Our target is a YlbG family protein from Lacticaseibacillus; the sequence shown may be one domain of it. The binder is a nanobody of 122 residues, and both chains are numbered sequentially from their first residue.

Target sequence: MEAIRERRGLIVWLYSMRQLKQLRHYGTIYYASKRMKYVVMYVDQEAVPELKSKLEHLRFVRKVDESARPDLKTSYAKETAEED

Starting design: QVQLVESGGGSVQPGGSLRLSCVVSGYGLRTLYVGWFRQVPGKGLEWVSGIYIDDGDTYYADSVKGRFTISQDNAKNTVYLQMNSLKPEDTAMYYCAALMDDDYEGTIRLYWGKGTQVTVSS

The two are predicted to dock like this:
Amino acid sequence: MEAIRERRGLIVWLYSMRQLKQLRHYGTIYYASKRMKYVVMYVDQEAVPELKSKLEHLRFVRKVDESARPDLKTSYAKETAEED
Amino acid sequence: QVQLVESGGGSVQPGGSLRLSCVVSGYGLRTLYVGWFRQVPGKGLEWVSGIYIDDGDTYYADSVKGRFTISQDNAKNTVYLQMNSLKPEDTAMYYCAALMDDDYEGTIRLYWGKGTQVTVSS
Repeated sequence: MEAIRERRGLIVWLYSMRQLKQLRHYGTIYYASKRMKYVVMYVDQEAVPELKSKLEHLRFVRKVDESARPDLKTSYAKETAEED
Repeated sequence: QVQLVESGGGSVQPGGSLRLSCVVSGYGLRTLYVGWFRQVPGKGLEWVSGIYIDDGDTYYADSVKGRFTISQDNAKNTVYLQMNSLKPEDTAMYYCAALMDDDYEGTIRLYWGKGTQVTVSS
């Protein structure tokens, strides 16, 4: 019960890593690959539709994918410092 | 290895102030951003404030704007959170987190501290 809010990873694909700073306004970056030009942001499941839409409308964003596998969030859960 | 050490937590009365510190170390890694998060029992982790190290740009959650100030002392690899006009609802475990650039791996990752407790009560 202890407020384990469902969290989802958003994978934000960029045309250039120079645009990384502009994601500052949309949430917290948890991981990025400079070679593959993507950024992972974790958000509450409730916020996904709104945030994904905002990000997809940015000129510097190529696409936004959602994580399809919540059970693949083991590293995500460890990053919240609550459970392994 | 990366190490983040928080300090400065404690108990204060409503209206009081505390200053949290986060000392960041990680040989071979460059710190891009340091943020403060908090967790209240019964609720999820909440982002509080963050600072981008290269340009000093600062960000705040609406619930703390005007009361909290984040700052940096790069000579000491330290980020501070000055918390003024504290309210009982600010009671939480406060964690710092550092977004670090690993040039060798070509990756950027968020690392977490162990937390420091802040308690605001009469």

Everything below, structures and outcomes alike, is computed; nothing has been measured in an assay, and whether any of these designs really binds is unknown.

In the model, the starting design sits across a helix and a neighbouring strand of the target. From CDR2, binder Asp54, Asp55 and Asp57 form salt bridges with the positive helix residues Lys21 and Arg24, while binder Tyr52 and Tyr59 pack nearby. CDR3 runs along the target strand: binder Gly106, Ile108 and Leu110 make backbone-to-backbone hydrogen bonds with target Lys34, Ala32 and Tyr30. Binder Asp101 and Asp103 form salt bridges with Lys34, and binder Leu99 packs on Ile29.

Each mutant below is built on the working design, meaning the best one so far. A replacement is carried forward only if it is predicted to improve binding. Try to guess each answer before reading it.

## Trial 1: Leu99Trp

Binder Leu99, in CDR3, packs on target Ile29. The replacement is a much larger aromatic side chain. What is the expected effect of Leu99Trp on binding?

Result: Expected to diminish binding, and by a large margin. The model finds no settled placement for this mutant, so there are no new contacts to read. Trp may simply be too big for the space Leu occupies.

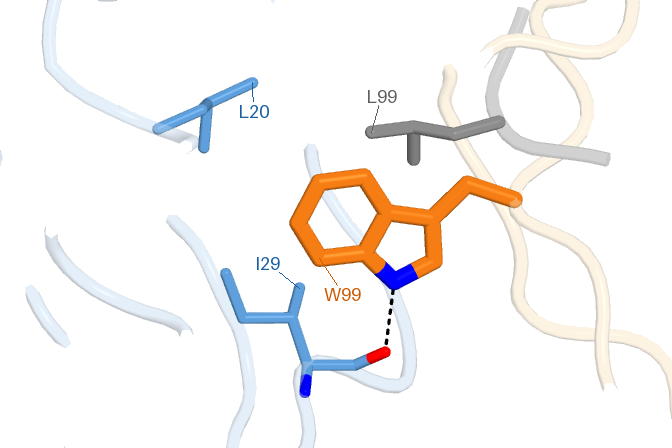
Leu99Trp near target Leu20 and Ile29, with the old side chain in gray, the new one in orange and the target's residues in blue. Only one of the repeated predictions is pictured each time, with dashes for its possible hydrogen bonds; only those that persist from model to model count as bonds in the text.

## Trial 2: Leu99Asp

The same binder residue, Leu99 on target Ile29, now becomes small and negatively charged. Would Leu99Asp be a gain or a loss for binding to the target?

Result: A loss, the model predicts, and a large one. Again no reliable placement emerges. A likely reason is that a charge sits poorly beside nonpolar Ile29.

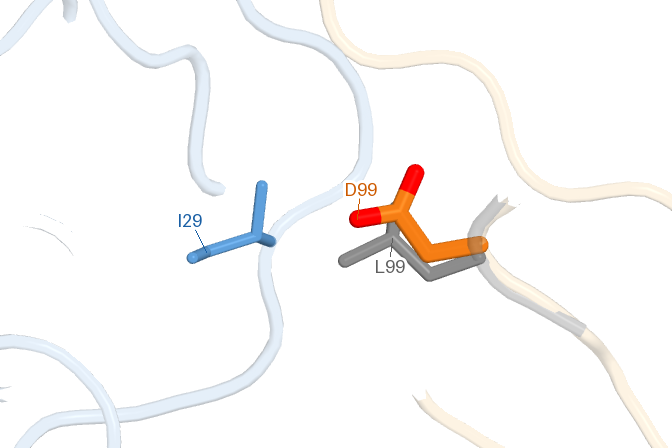
Leu99Asp laid onto the earlier design's pose, beside target Ile29.

## Trial 3: Gly106Pro

Binder Gly106, in CDR3, has no side chain to offer; its backbone hydrogen-bonds with the backbone of target Lys34. Weaker or stronger: the binder with Gly106Pro?

Result: Weaker, by prediction. The pose shifts. Pro106 keeps the backbone hydrogen bond, and the backbones of binder Asp102 and Glu105 gain hydrogen bonds to Lys34, but binder Asp103 loses its salt bridge with that same lysine. Proline's rigidity may disturb the loop enough to cost that charge pairing.

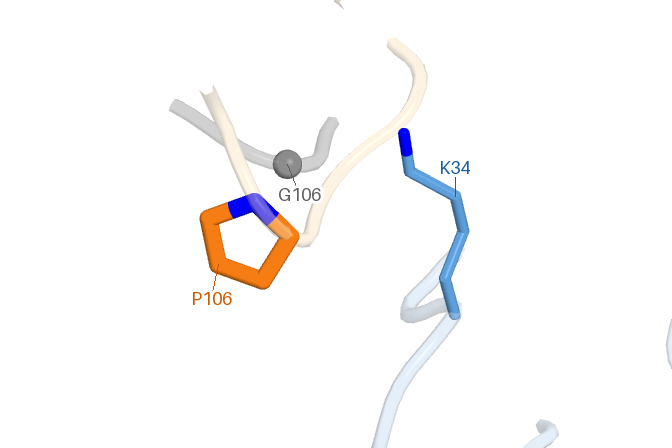
Gly106Pro beside target Lys34.

## Trial 4: Leu99Lys

Back to binder Leu99 and its packing on target Ile29, this time with a long, positively charged replacement. How would you describe the impact of Leu99Lys on binding?

Result: Negative, most likely, and strongly so. The model offers no dependable placement. As with Asp, a charge next to Ile29 is a plausible misfit, and here target Arg24, also positive, lies close by.

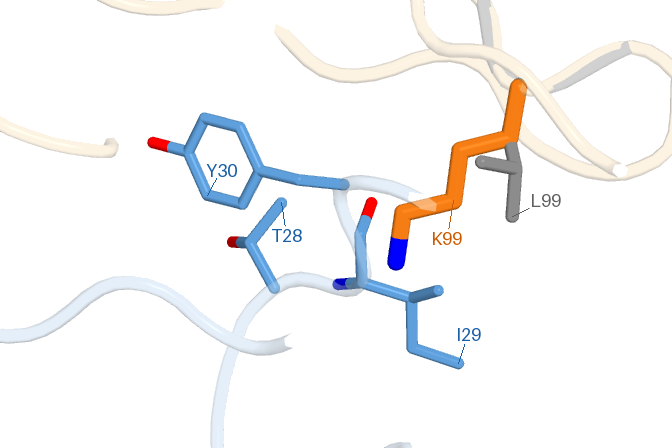
Leu99Lys laid onto the earlier design's pose, near target Thr28, Ile29 and Tyr30.

## Trial 5: Asp55Tyr

Binder Asp55, in CDR2, forms salt bridges with target Lys21 and Arg24. The replacement trades a compact acid for a bulky, uncharged ring. Does the Asp55Tyr change make this a weaker binder of the target?

Result: Yes, a much weaker binder, according to the model, which cannot place the mutant with any certainty. The added bulk is a likely culprit.

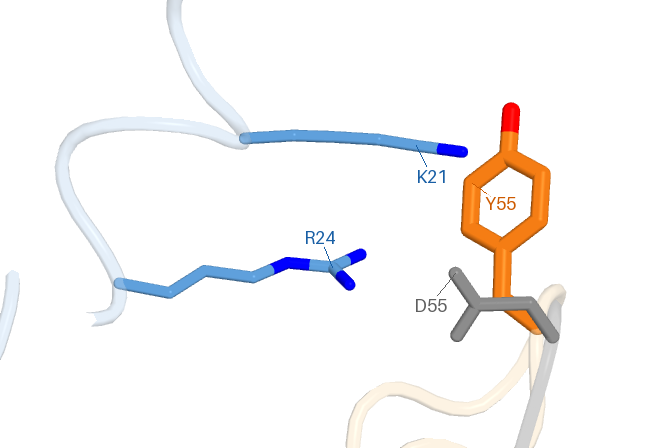
Asp55Tyr laid onto the earlier design's pose, near target Lys21 and Arg24.

## Trial 6: Ile108Phe

Binder Ile108, in the middle of CDR3, packs on target Ala32 and Lys34 and shares a backbone hydrogen bond with Ala32. What is the expected effect of Ile108Phe on binding?

Result: Expected to diminish binding, by a large margin. The contacts alone do not explain this: Phe108 keeps all of Ile's and adds packing on target Met17 and Leu20. The pose shifts, however, and the larger ring may be what forces it.

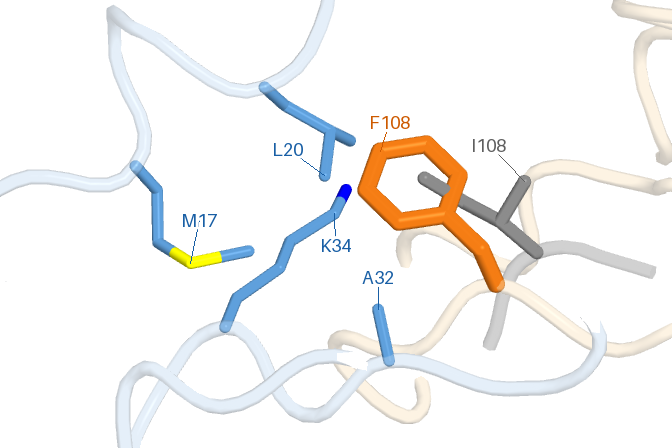
Ile108Phe among target Met17, Leu20, Ala32 and Lys34.

## Trial 7: Tyr52Glu

Binder Tyr52, in CDR2, packs on target Arg24. The replacement swaps an aromatic ring for a negative charge. Would Tyr52Glu be a gain or a loss for binding to the target?

Result: A gain, the model predicts, so Glu52 joins the working design. Glu52 forms a salt bridge with Arg24 and packs on Lys21. The pose shifts and the neighbours rearrange: binder Tyr33 and Leu99 now pack on Arg24 and Asp57 pairs with Lys21, while Asp54 loses both its salt bridges and Asp55 keeps only the one with Lys21. An acid plausibly suits this positive patch better than a neutral ring.

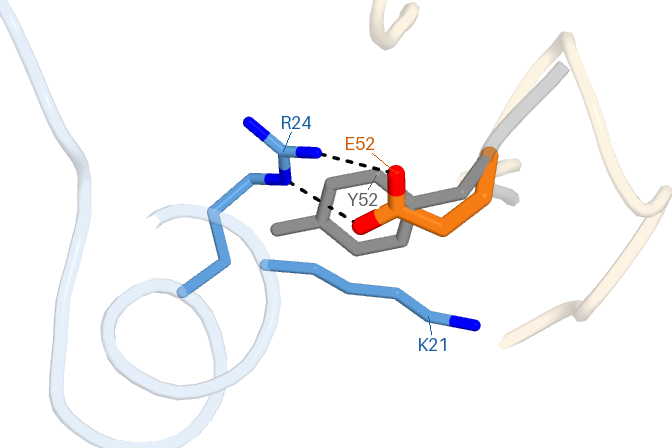
Tyr52Glu beside target Lys21 and Arg24.

## Trial 8: Tyr33Glu

Binder Tyr33, in CDR1, packs on target Arg24. This replacement also exchanges a ring for an acid. Weaker or stronger: the binder with Tyr33Glu?

Result: Weaker, by prediction. Glu33 still packs on Arg24 and adds a salt bridge with it, and binder Glu52 gains one with Lys21, but binder Asp57 loses its own. One more negative charge among several binder acids may bring more repulsion than benefit.

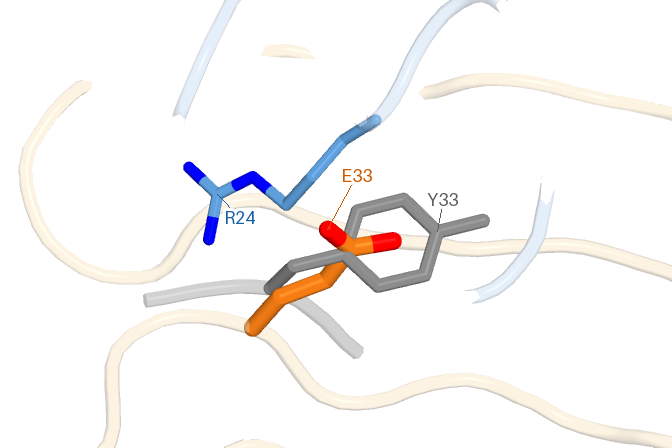
Tyr33Glu beside target Arg24.

## Trial 9: Asp55Glu

In the working design, binder Asp55 forms a salt bridge with target Lys21. The replacement keeps the charge and lengthens the side chain. How would you describe the impact of Asp55Glu on binding?

Result: Negligible, most likely. Glu55 keeps the salt bridge with Lys21, though the pose shifts and binder Asp57 loses its own link to that lysine. Like charge for like charge probably accounts for the small effect.

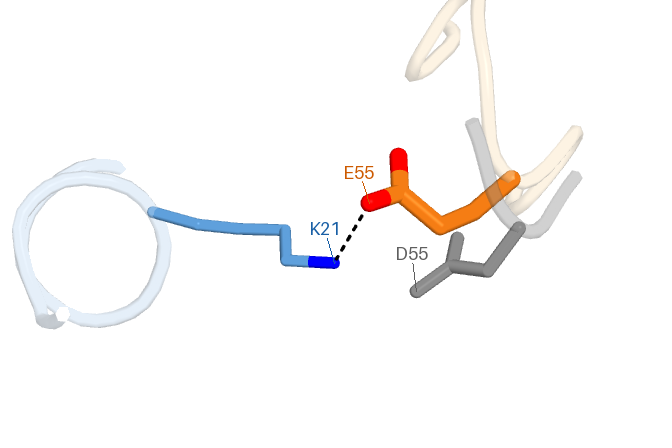
Asp55Glu beside target Lys21.

## Trial 10: Leu110Ile

Binder Leu110, late in CDR3, packs on target Tyr30 and shares a backbone hydrogen bond with it. Does the Leu110Ile change make this a weaker binder of the target?

Result: Not weaker, just equivalent, as far as the model can tell. Ile110 makes the same contacts, as might be expected from two nonpolar side chains of similar size.

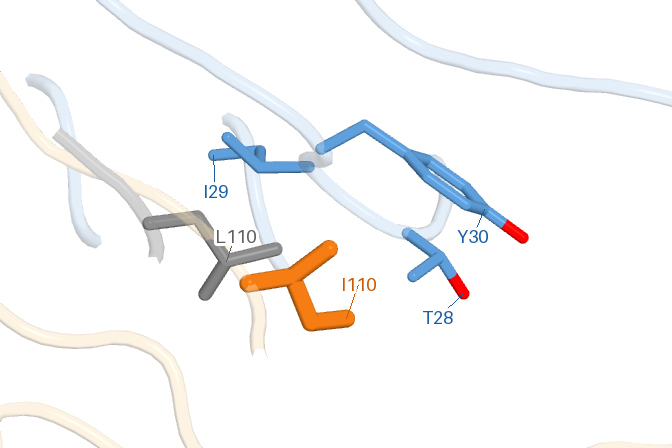
Leu110Ile near target Thr28, Ile29 and Tyr30.

## Trial 11: Gly106Trp

Binder Gly106 still holds its backbone hydrogen bond with target Lys34. The replacement adds the largest side chain available. What is the expected effect of Gly106Trp on binding?

Result: Expected to have no clear effect. The backbone bond stays, and Trp106 packs on target Lys34 and Arg35. Those extra contacts bring no predicted benefit, perhaps because both partners are flexible, charged side chains.

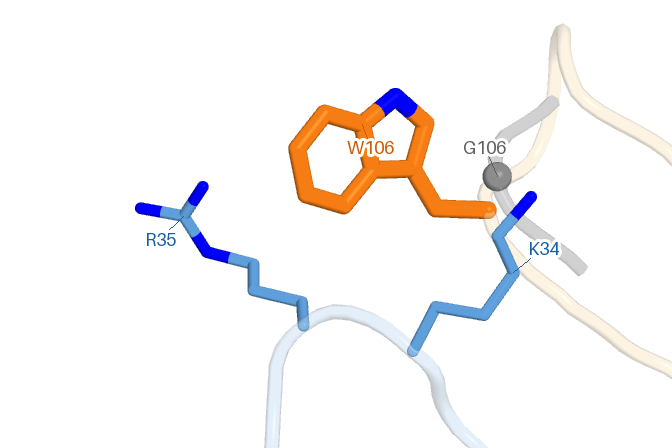
Gly106Trp beside target Lys34 and Arg35.

## Trial 12: Leu99Asn

With Glu52 in place, binder Leu99 packs on both Arg24 and Ile29 of the target. The replacement is polar but uncharged. Would Leu99Asn be a gain or a loss for binding to the target?

Result: A gain, by prediction, and Asn99 joins Glu52 in the working design. The Asn side chain hydrogen-bonds to Arg24 and to the backbone of Ile29. The pose shifts, and binder Tyr59 now packs on Arg24 too. A compact polar group that can hydrogen-bond without carrying a charge seems to suit this spot.

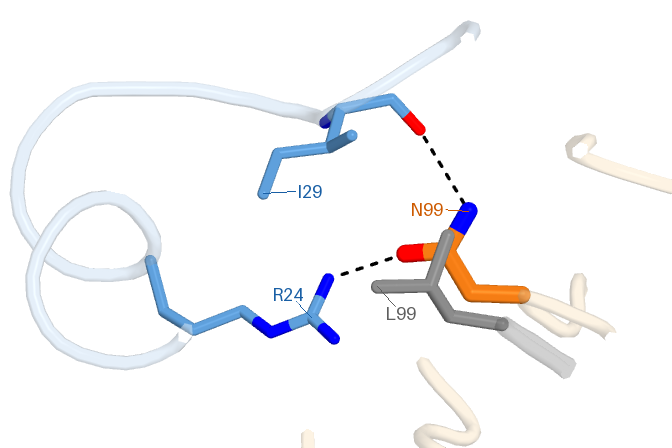
Leu99Asn beside target Arg24 and Ile29.

## Trial 13: Asn99Glu

Binder Asn99 now hydrogen-bonds to target Arg24 and to the backbone of Ile29. The replacement is longer and negatively charged. Weaker or stronger: the binder with Asn99Glu?

Result: Weaker, the model suggests. Glu99 packs on both target residues and forms a salt bridge with Arg24, but Asn's hydrogen bonds are gone. The pose shifts, and binder Tyr59 and Trp112 lose their packing on Arg24 and Tyr30. The new charge pairing apparently does not repay those losses.

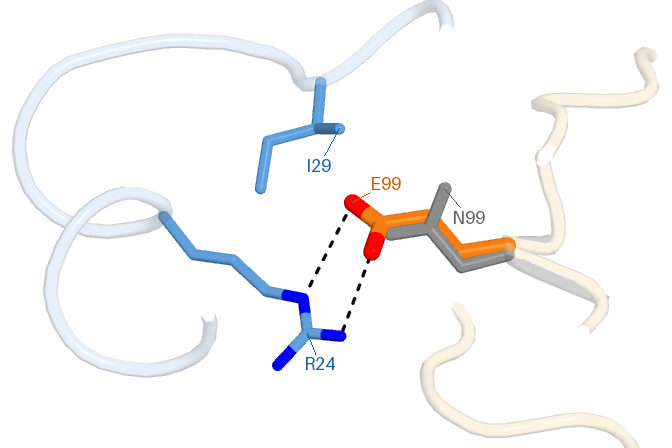
Asn99Glu near target Arg24 and Ile29, with the old binder laid onto the new pose.

## Trial 14: Arg109Gln

Binder Arg109, in CDR3, packs on target Tyr31. The replacement removes a positive charge. How would you describe the impact of Arg109Gln on binding?

Result: Negligible, most likely. Gln109 packs on Tyr31 just as Arg did. The arginine has no salt bridge with the target, so its charge is probably dispensable.

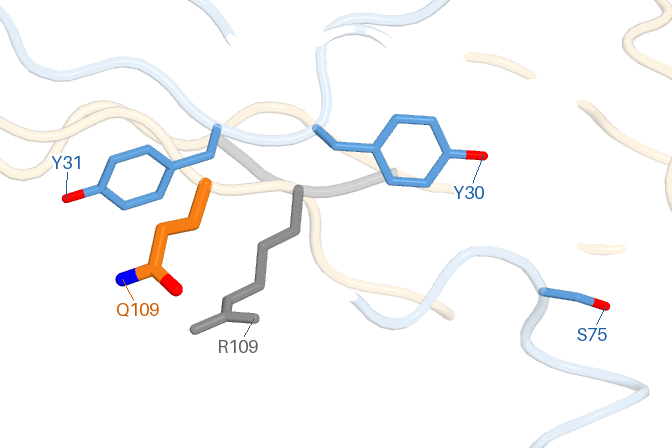
Arg109Gln near target Tyr30, Tyr31 and Ser75.

## Trial 15: Glu52Asp

Binder Glu52 packs on target Lys21 and Arg24 and forms a salt bridge with Arg24. The replacement is the shorter acid. Does the Glu52Asp change make this a weaker binder of the target?

Result: Not weaker, just equivalent, by prediction. Asp52 forms salt bridges with both Lys21 and Arg24, while the backbone of binder Leu45 loses its hydrogen bond to target Arg7. The shared negative charge probably matters more than the length.

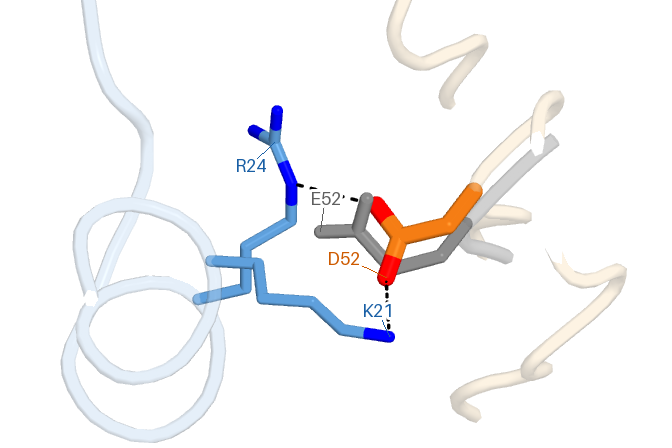
Glu52Asp beside target Lys21 and Arg24.

## Trial 16: Asn99Tyr

Binder Asn99 again, with its hydrogen bonds to target Arg24 and the backbone of Ile29. The replacement is a large aromatic ring that carries a hydroxyl. What is the expected effect of Asn99Tyr on binding?

Result: Expected to diminish binding, by a large margin. Tyr99 packs on both residues and keeps the hydrogen bond to Ile29's backbone, but loses the one to Arg24. The pose shifts, and contacts from binder Phe37, Leu45 and Tyr59 to the target disappear. Size is the likely problem.

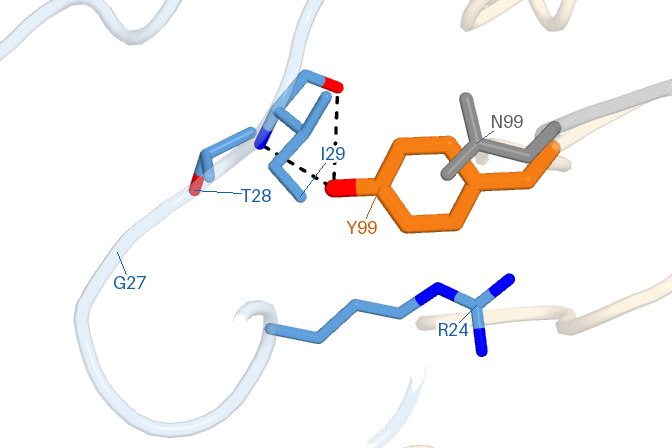
Asn99Tyr near target Arg24, Gly27, Thr28 and Ile29.

## Trial 17: Asp101Tyr

Binder Asp101, in CDR3, forms a salt bridge with target Lys34. The replacement is a neutral ring. Would Asp101Tyr be a gain or a loss for binding to the target?

Result: A loss, the model predicts, and a large one. Tyr101 makes no lasting contact with the target, and the binder settles into a different pose. Losing the negative charge that pairs with Lys34 is a plausible cause.

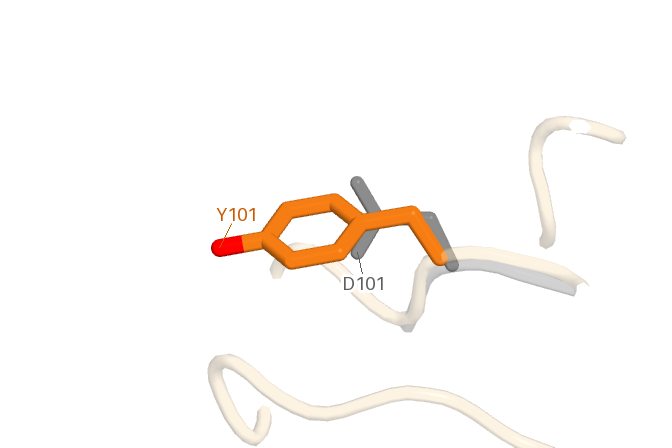
Asp101Tyr, with the old binder laid onto the new pose and no target residue close enough to be drawn.

## Trial 18: Asp55Ser

Binder Asp55 forms a salt bridge with target Lys21. The replacement is small and uncharged. Weaker or stronger: the binder with Asp55Ser?

Result: Neither, by prediction. Ser55 has only a marginal contact with Lys21, and the pose shifts. Binder Glu52 and Asp57 also serve this positive patch, which may be why one acid can be spared.

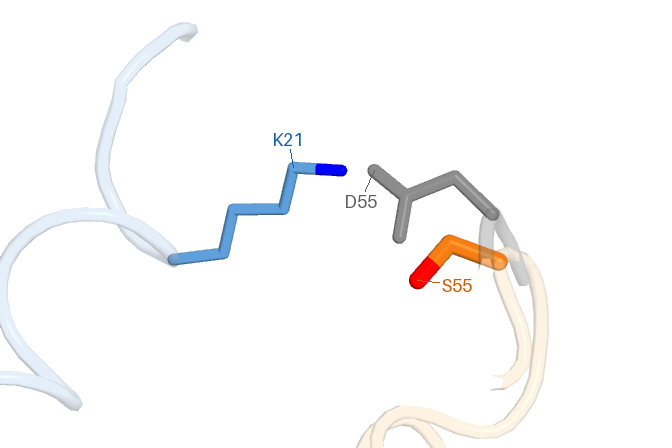
Asp55Ser beside target Lys21.

## The final design

The best design carries two replacements, Tyr52Glu and Leu99Asn, and is predicted to bind far more strongly than the starting design.

Final design: QVQLVESGGGSVQPGGSLRLSCVVSGYGLRTLYVGWFRQVPGKGLEWVSGIEIDDGDTYYADSVKGRFTISQDNAKNTVYLQMNSLKPEDTAMYYCAANMDDDYEGTIRLYWGKGTQVTVSS

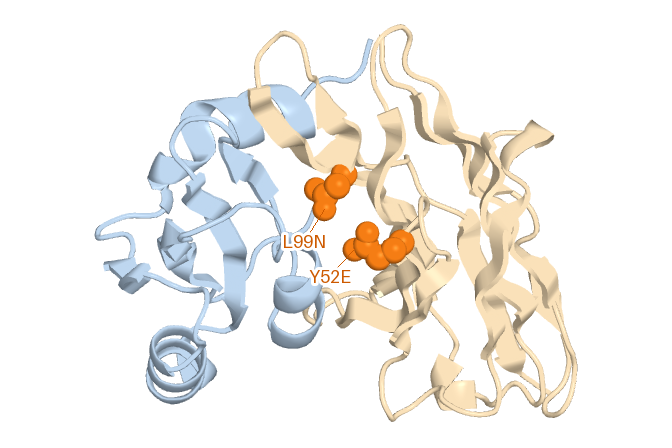
The whole final complex, with the target in pale blue, the binder in pale orange and the side chains that differ from the start shown as orange spheres.

## What this target wants from a binder

The predictions favor negative charge facing target Lys21 and Arg24, in the right places. At binder position 52, either acid is preferred to Tyr. Position 55 is more forgiving: Asp, Glu and Ser come out alike in the later design, while Tyr fails badly in the starting one. More acid is not always better, since position 33 favors Tyr over Glu.

Position 99, near target Arg24 and Ile29, favors a compact, uncharged side chain that can hydrogen-bond. Asn is the best tried and Leu comes next. Large rings and charges of either sign are predicted to hurt, although Trp, Asp and Lys were tried only before Glu52 was in place.

Facing target Lys34, the predictions favor keeping Asp at 101; Asp103 pairs with the same lysine but was never replaced directly.

Along the target strand, the backbone hydrogen bonds from binder positions 106, 108 and 110 run through every design whose contacts there can be read. Position 106 accepts Gly or Trp but not Pro, 108 favors Ile over the larger Phe, and 110 takes Leu or Ile. Position 109 accepts Arg or Gln against Tyr31.

Above all, extra contacts are no guarantee: Phe108, Glu33 and Trp106 each add some without any predicted gain.